An exposed arginine, on a loop beside a greasy pocket, was the most distinctive feature of this site on the target, peptidyl-prolyl cis-trans isomerase, an enzyme that helps proteins fold by flipping the peptide bond before proline. The binder was a nanobody. Every structure here was computed, and every statement about binding is a computational prediction, not a measurement.

Target: MSQVKENNTVKVNYTGKLSDGQIFDSSEGREPLEFTLGQGQLIPGFEKGVLDMKLNEKKTITIPKEEAYGEIHEQLKQEVNKADLPQDMKPEVGMGLVSKSPEGQERNLRVIEVKEDSIVVDGNHPLAGKDLIFDLEVVEIKDAEVAK
Starting nanobody: QVQLVESGGGLVQAGDSLRLSCAASGRGFSTQSMGWFRQALGKEREFVAVIFSIGGSTYYTDSVKGRFTISRDNAKNTVYLQMNSLKPEDTAVYYCARYRPLRNYPFLDPKAYDYWGQGTQVTVSS

Here is the predicted structure of the unmutated complex.
Amino acid sequence: MSQVKENNTVKVNYTGKLSDGQIFDSSEGREPLEFTLGQGQLIPGFEKGVLDMKLNEKKTITIPKEEAYGEIHEQLKQEVNKADLPQDMKPEVGMGLVSKSPEGQERNLRVIEVKEDSIVVDGNHPLAGKDLIFDLEVVEIKDAEVAK
Amino acid sequence: QVQLVESGGGLVQAGDSLRLSCAASGRGFSTQSMGWFRQALGKEREFVAVIFSIGGSTYYTDSVKGRFTISRDNAKNTVYLQMNSLKPEDTAVYYCARYRPLRNYPFLDPKAYDYWGQGTQVTVSS
Repeated sequence: MSQVKENNTVKVNYTGKLSDGQIFDSSEGREPLEFTLGQGQLIPGFEKGVLDMKLNEKKTITIPKEEAYGEIHEQLKQEVNKADLPQDMKPEVGMGLVSKSPEGQERNLRVIEVKEDSIVVDGNHPLAGKDLIFDLEVVEIKDAEVAK
Repeated sequence: QVQLVESGGGLVQAGDSLRLSCAASGRGFSTQSMGWFRQALGKEREFVAVIFSIGGSTYYTDSVKGRFTISRDNAKNTVYLQMNSLKPEDTAVYYCARYRPLRNYPFLDPKAYDYWGQGTQVTVSS
């Protein structure tokens, strides 16, 4: 019986959930997710979970945060003086900012607190600090392409 | 097959407002994070805003902060972009897209998105 191996291209149905059952992503209403293992295009824990699955196998995996979006980093929470904000900005809790560093890298920050003279922003990914649970189904396995 | 269809674009004057809509077909809309990108003539497609399915968190590029609001109506399978105080610099084709959290790309990067609409033109004259 064929099993998923490195360099295979596969099609996978999935439902991604948090530990409380909230669904954060699903292939429902979309074509199955197609990808080739070993290319680093997906989060590492997902690729590991699909490895060695058989065609039509259904499996539930838990991806630890280290193999997903990582830990929450408190150092990515920063206090910013309101005097340093654009003059027209009215900061509100929940407001997200995307800014560029001097090197041109884009950064995402979310306002988590508004104080009298400052705000607190959080640069963590929304899924940081969370273990991810996936219900998986392999629906197609294709061997590695010789020309590619 | 899922399709995303943008509407609500047009020609407006600086300072005007427009509301863009993106209708999604298929199931599972309420569990999907949705974004808006734009592409001005001769430029790369750039991130405008995203709304996440969990928690309803939103993020906006700096140039639209305070002027644009992304929202969603899960009952209608629709995401919106309310654009106020439009400027000539906002002139672009606006695209709706679905974010795929599994991809190893930031949500600011178009490569993190798997389904795209056809786009709707917004032209802001001075």

Numbering ran sequentially along each chain. The arginine was the target's R30, and the binder's V2, Q32, R98, R100, D114 and Y115 all lay around it. Next to it, L102 of the binder's third loop (CDR3) entered a pocket formed by the target's Y14, I43, F46 and F134. Further along, the binder's T58, Y60 and D62 paired backbone to backbone with the target strand at G96 and V98, while Y59, F107 and L108 covered the surface nearby.

Step 1 was the substitution F107W, in CDR3. Here is what it did to the binder: it lowered predicted affinity. F107 had packed on the target's N108. The model gave W107 no dependable position, so its contacts could not explain the loss; tryptophan's greater bulk may have been hard to place. The starting design remained the current lead.

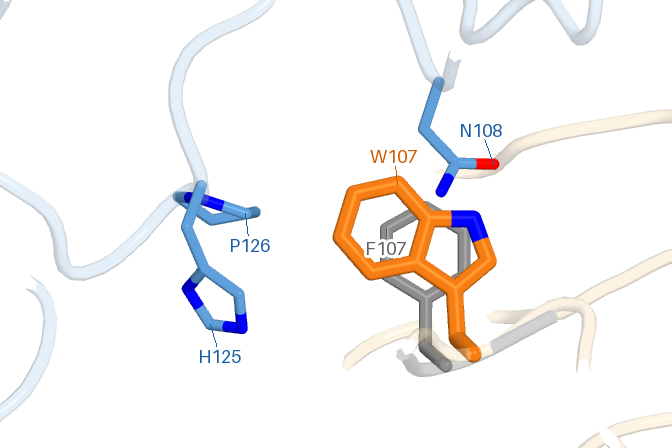
F107W, with the old side chain in gray, the new one in orange and the target's N108, H125 and P126 in blue. Dashes in these pictures mark polar contacts in a single prediction; the discussion ignores those that don't recur across predictions.

Step 2 was R103D, also in CDR3. It left the nanobody an equally good binder, as far as the model could tell. R103 had only brushed the target's Q41, L42 and Y69, and D103 stayed just as loosely near Q41 and L42. Reversing the charge probably mattered little because the side chain did so little there. The lead did not change.

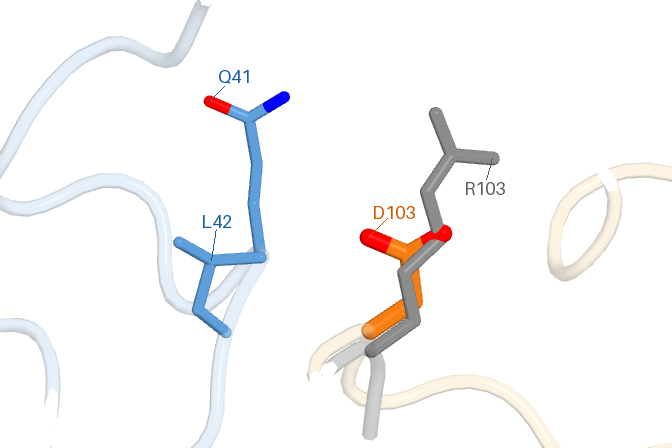
R103D beside the target's Q41 and L42.

Step 3 combined R103D + N104T. Predicted binding with the pair worsened. N104 had paired backbone to backbone with the target's Q41 and packed on L42, but neither new residue was placed with confidence. Since R103D alone had been neutral on this same lead, suspicion fell on N104T, perhaps because threonine's branched side chain suited the spot less well. Neither substitution was kept.

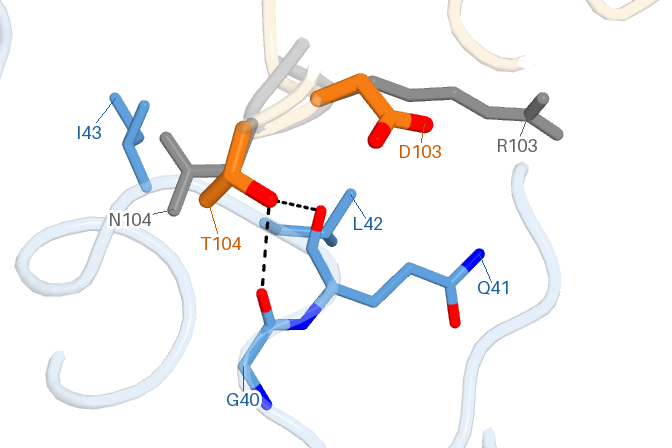
N104T and R103D near the target's G40, Q41, L42 and I43.

Step 4 combined R103K + D114S. Here is what the pair did: it kept predicted affinity about where it was. K103 hovered near the same residues as R103. D114 had formed a salt bridge with the target's R30, and S114 made no lasting contact. Elsewhere, Y59 gained a hydrogen bond to R110, R98 a salt bridge with D25, and P101 packing on L127; these may have offset the lost charge pair. The lead stood.

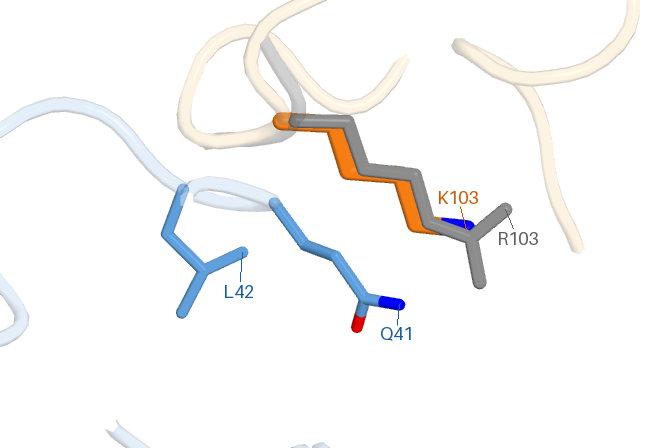
R103K beside the target's Q41 and L42.

Step 5 combined S57Q, in CDR2, with L102I, in CDR3. The two left a stronger binder, by the model's estimate. S57 had scarcely reached the target's R110, whereas Q57 packed on it and hydrogen-bonded to it. I102 stayed in the pocket against Y14, L33, L42, F46 and F134, and kept its backbone pairing with I43. The longer polar side chain at 57 may have helped, but the step could not separate the two. Both were carried into the new lead.

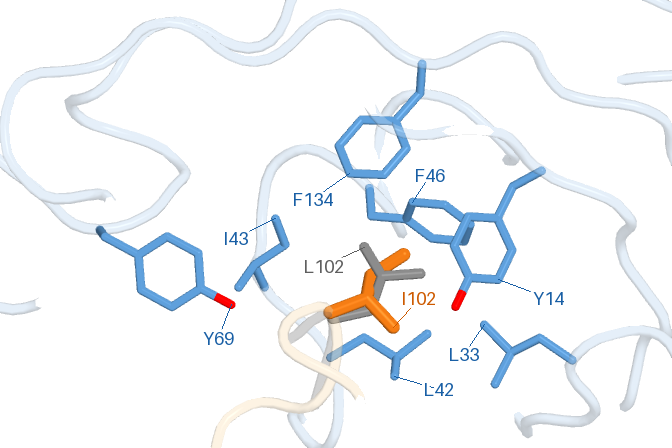
L102I in the pocket formed by the target's Y14, L33, L42, I43, F46, Y69 and F134.

Step 6 combined R100Y + I102H. Predicted binding with this pair worsened severely. R100 had hydrogen-bonded to the target's Y14 while lying against R30, a neighbor of like charge; I102 had filled the pocket. Neither replacement settled into a reliable position. Histidine is more polar than isoleucine and probably suited the greasy pocket poorly, though the loss of R100 could have contributed. The lead kept R100 and I102.

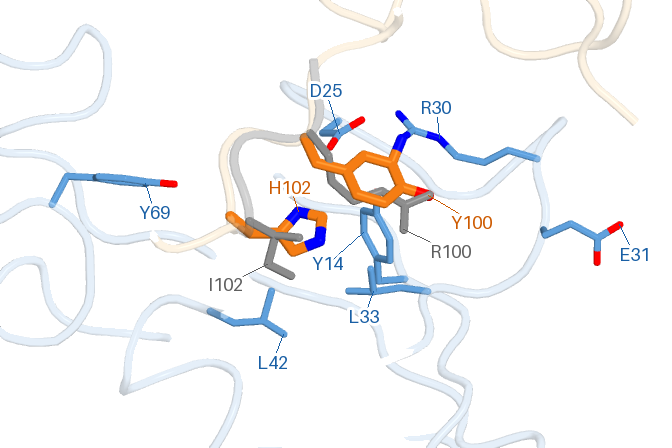
I102H and R100Y near the target's Y14, D25, R30, E31, L33, L42 and Y69.

Step 7 was F52L, in CDR2. Here is what it did: it raised predicted affinity by a large margin. Both F52 and L52 packed on the target's P126, so the direct contact did not account for the gain. Around it, the side chain of Q32 now hydrogen-bonded to R30 and to the backbone of S26, and that of S53 to the backbone of I23, while I54 and Y59 lost some packing. The smaller side chain may have let its neighbors settle better. L52 joined the lead.

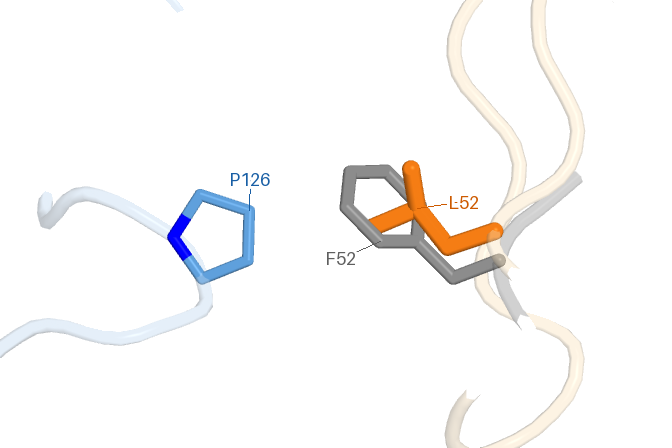
F52L against the target's P126.

Step 8 was I102L, which restored the original residue in the improved background. It left an equally good binder, the model suggested. I102 had packed on the target's D25, I43, F46 and F134; L102 gave up D25 but touched Y14 and L33, and the backbone hydrogen bond to D25 survived. The two side chains are equally greasy and similar in size, which probably explains the tie. It also hinted that L102I had not been the main source of the gain in step 5, though the background had since changed. I102 stayed.

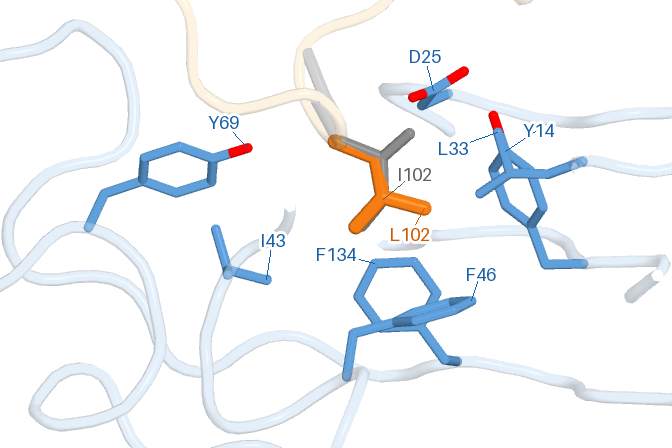
I102L among the target's Y14, D25, L33, I43, F46, Y69 and F134.

Step 9 combined Q57L + Y59V, both in CDR2. Predicted binding with them fell sharply. Y59 had packed on the target's G96, V98, N108, R110 and P126 and hydrogen-bonded to R110; V59 kept only V98. L57 packed on G94 and R110 but lost glutamine's hydrogen bond. The small valine probably left much of the tyrosine's surface uncovered, although the step did not isolate it. Neither was kept.

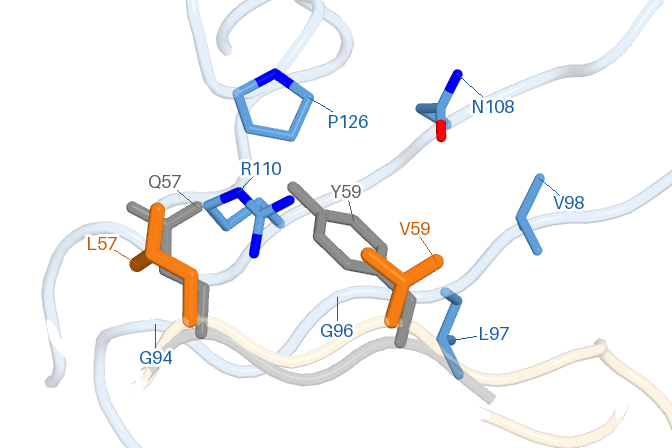
Y59V and Q57L near the target's G94, G96, L97, V98, N108, R110 and P126.

Step 10 combined S53D, in CDR2, with Y115F, in CDR3. Here is what they did together: they lowered predicted affinity. The side chain of S53 had hydrogen-bonded to the backbone of the target's I23; D53 packed on F24 instead. Y115 had packed on R30, and F115 found no lasting contact. D114 also lost its salt bridge with R30. Losing these polar contacts may have been the cost, but the blame could not be divided. The lead was unchanged.

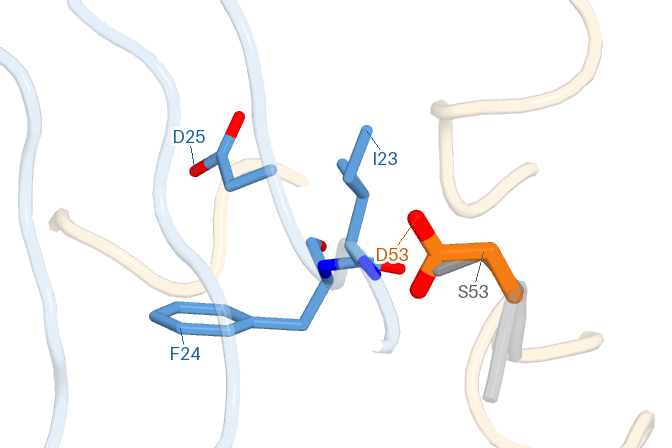
S53D beside the target's I23, F24 and D25.

Step 11 was Q57I. It left a stronger binder, according to the model. I57 still packed on the target's R110 but gave up the hydrogen bond that Q57 had made. Nearby, Y59 gained packing on L97 and I54 on Q22. A greasy side chain gives up less on leaving water than a polar one, which may have outweighed the lost bond. The result also made Y59V the likelier culprit in step 9, though leucine is not isoleucine. I57 entered the lead.

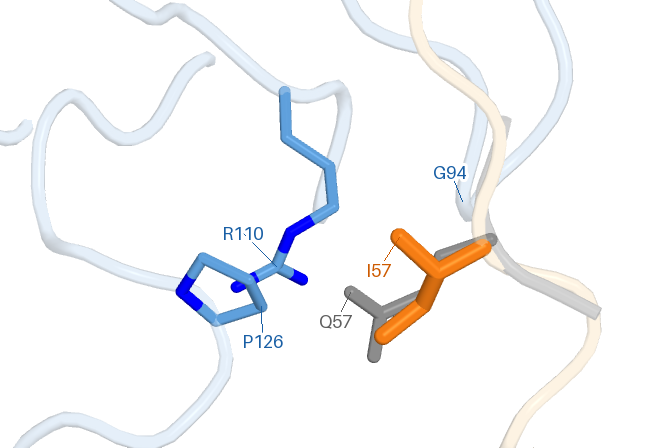
Q57I near the target's G94, R110 and P126.

Step 12 combined I102W + F107N. Predicted binding with the pair worsened greatly. I102 had filled the pocket against the target's L33, I43, F46 and F134, and F107 had packed on V98, E106 and N108. The model placed neither W102 nor N107 with confidence. Tryptophan may have been too large for the pocket and asparagine too polar for its site, but the two were not separated. Both were dropped.

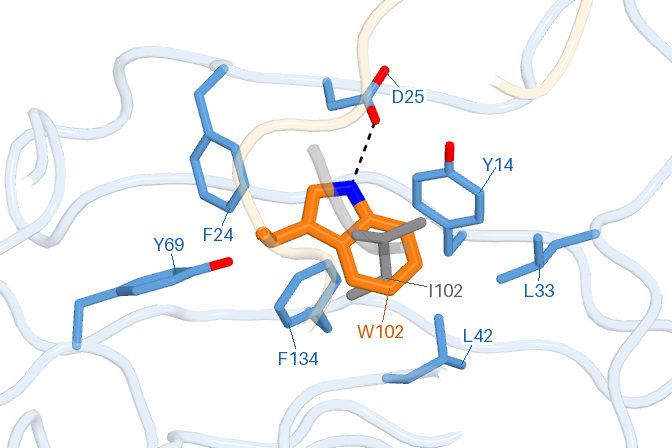
I102W near the target's Y14, F24, D25, L33, L42, Y69 and F134.

Step 13 combined R27Q, in CDR1, with Y59I. Here is what they did: they lowered predicted affinity. Residue 27 sat loosely by the target's E28 and G29 before and after. I59 still packed on G96, L97 and V98 but lost N108, R110 and P126, along with the hydrogen bond to R110. Isoleucine, lacking a ring, probably covered too little, though the lost positive charge near E28 could have mattered too. The lead kept R27 and Y59.

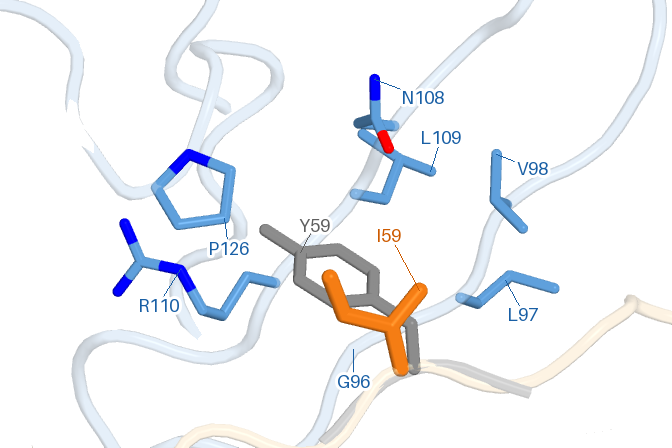
Y59I near the target's G96, L97, V98, N108, L109, R110 and P126.

Step 14 was L108E, in CDR3. It left a far weaker binder, the model predicted. L108 had packed on the target's V98, K100 and E106, with a backbone hydrogen bond to E106. E108 lost all of that and gained only a hydrogen bond to the target's N108. A negative charge was probably unwelcome so near the target's own E106. L108 stayed.

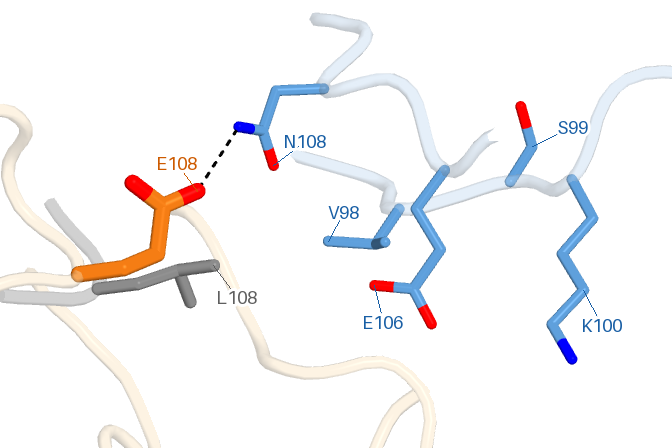
L108E near the target's V98, S99, K100, E106 and N108.

Step 15 combined P101L + L108Y. Predicted binding with the two worsened. L101 touched more of the target than P101 had, adding Y69 and L127 to F24 and D25. Y108 still packed on V98 and E106 but lost K100 and the backbone hydrogen bond to E106. The larger, more polar tyrosine may have fitted less well there, yet P101L could not be cleared. The lead held.

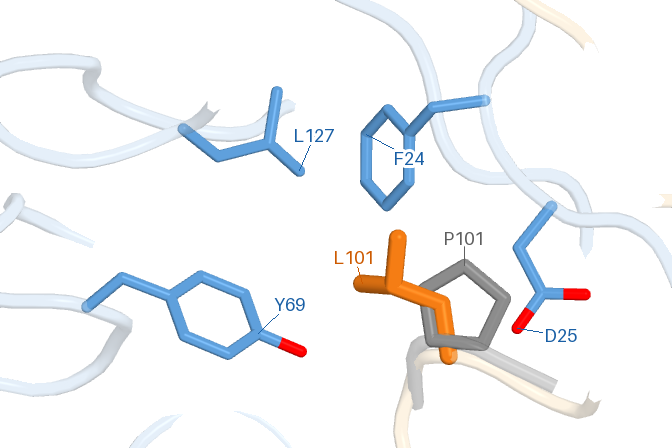
P101L near the target's F24, D25, Y69 and L127.

Step 16 was Y59F. Here is what it did: it kept predicted affinity essentially unchanged. F59 packed on the same residues as Y59, namely the target's G96, L97, V98, N108, R110 and P126, and lost only the hydrogen bond to R110. The aromatic ring, more than the hydroxyl, probably did the work. Y59 remained in the lead.

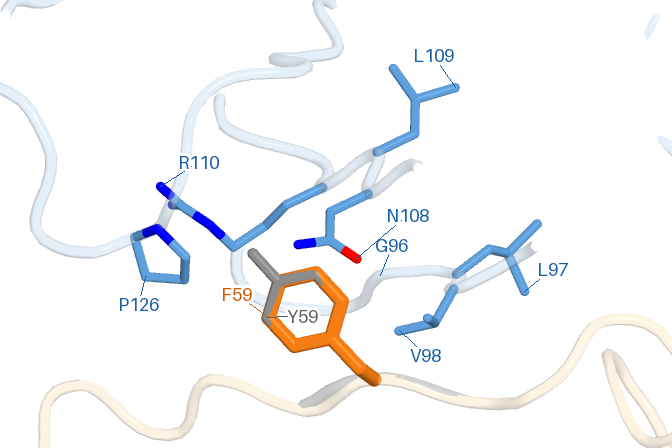
Y59F near the target's G96, L97, V98, N108, L109, R110 and P126.

Step 17 was F107R. It left a much weaker binder in the model's judgment. On paper R107 looked well connected: it formed a salt bridge with the target's E106, hydrogen-bonded to N108, packed on P126 and kept the backbone hydrogen bond to E106. It did lose V98. The contacts alone did not explain so large a drop; a charged side chain may simply have paid too much to leave water. F107 stayed.

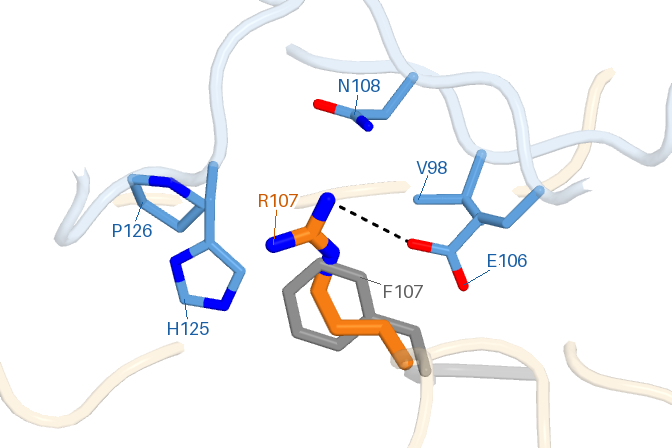
F107R near the target's V98, E106, N108, H125 and P126.

The best design overall was therefore the lead from step 11, which carried F52L, S57I and L102I relative to the start and was predicted to bind far better.

Final nanobody: QVQLVESGGGLVQAGDSLRLSCAASGRGFSTQSMGWFRQALGKEREFVAVILSIGGITYYTDSVKGRFTISRDNAKNTVYLQMNSLKPEDTAVYYCARYRPIRNYPFLDPKAYDYWGQGTQVTVSS

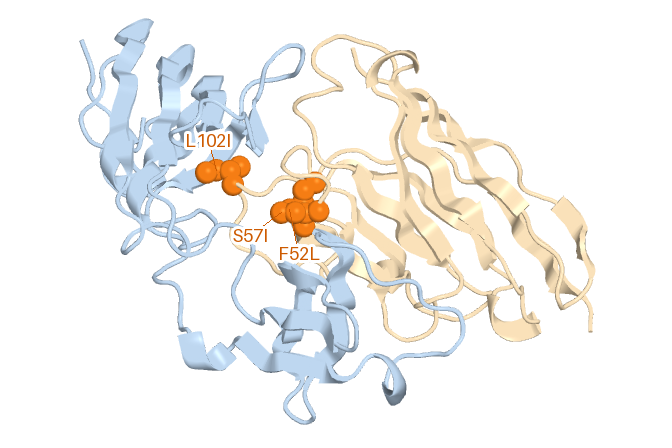
The whole final complex, with the target in pale blue, the binder in pale orange and the side chains that differ from the start as orange spheres.

Taken together, the predictions favored a binder that met this target with well-fitted, mostly greasy side chains. In the pocket of Y14, L33, I43, F46 and F134, position 102 did equally well with isoleucine or leucine; histidine and tryptophan appeared only in failing pairs, so polar or very bulky groups there looked risky. Position 59 wanted an aromatic ring against G96, V98, N108, R110 and P126, with or without the hydroxyl, and the smaller valine and isoleucine went with losses. Position 107 favored phenylalanine over tryptophan and arginine. Position 108 favored leucine, clearly over glutamate and more tentatively over tyrosine.

In CDR2, leucine served better than phenylalanine beside P126 at position 52, and isoleucine better than glutamine beside R110 at position 57. Serine at 53, arginine at 100 and asparagine at 104 seemed worth keeping, with less certainty, because their replacements were tried only in combination. Position 103, at the rim, tolerated a change of charge. The broader caution was that a new salt bridge or hydrogen bond did not guarantee a predicted gain, least of all where it replaced a snug nonpolar contact.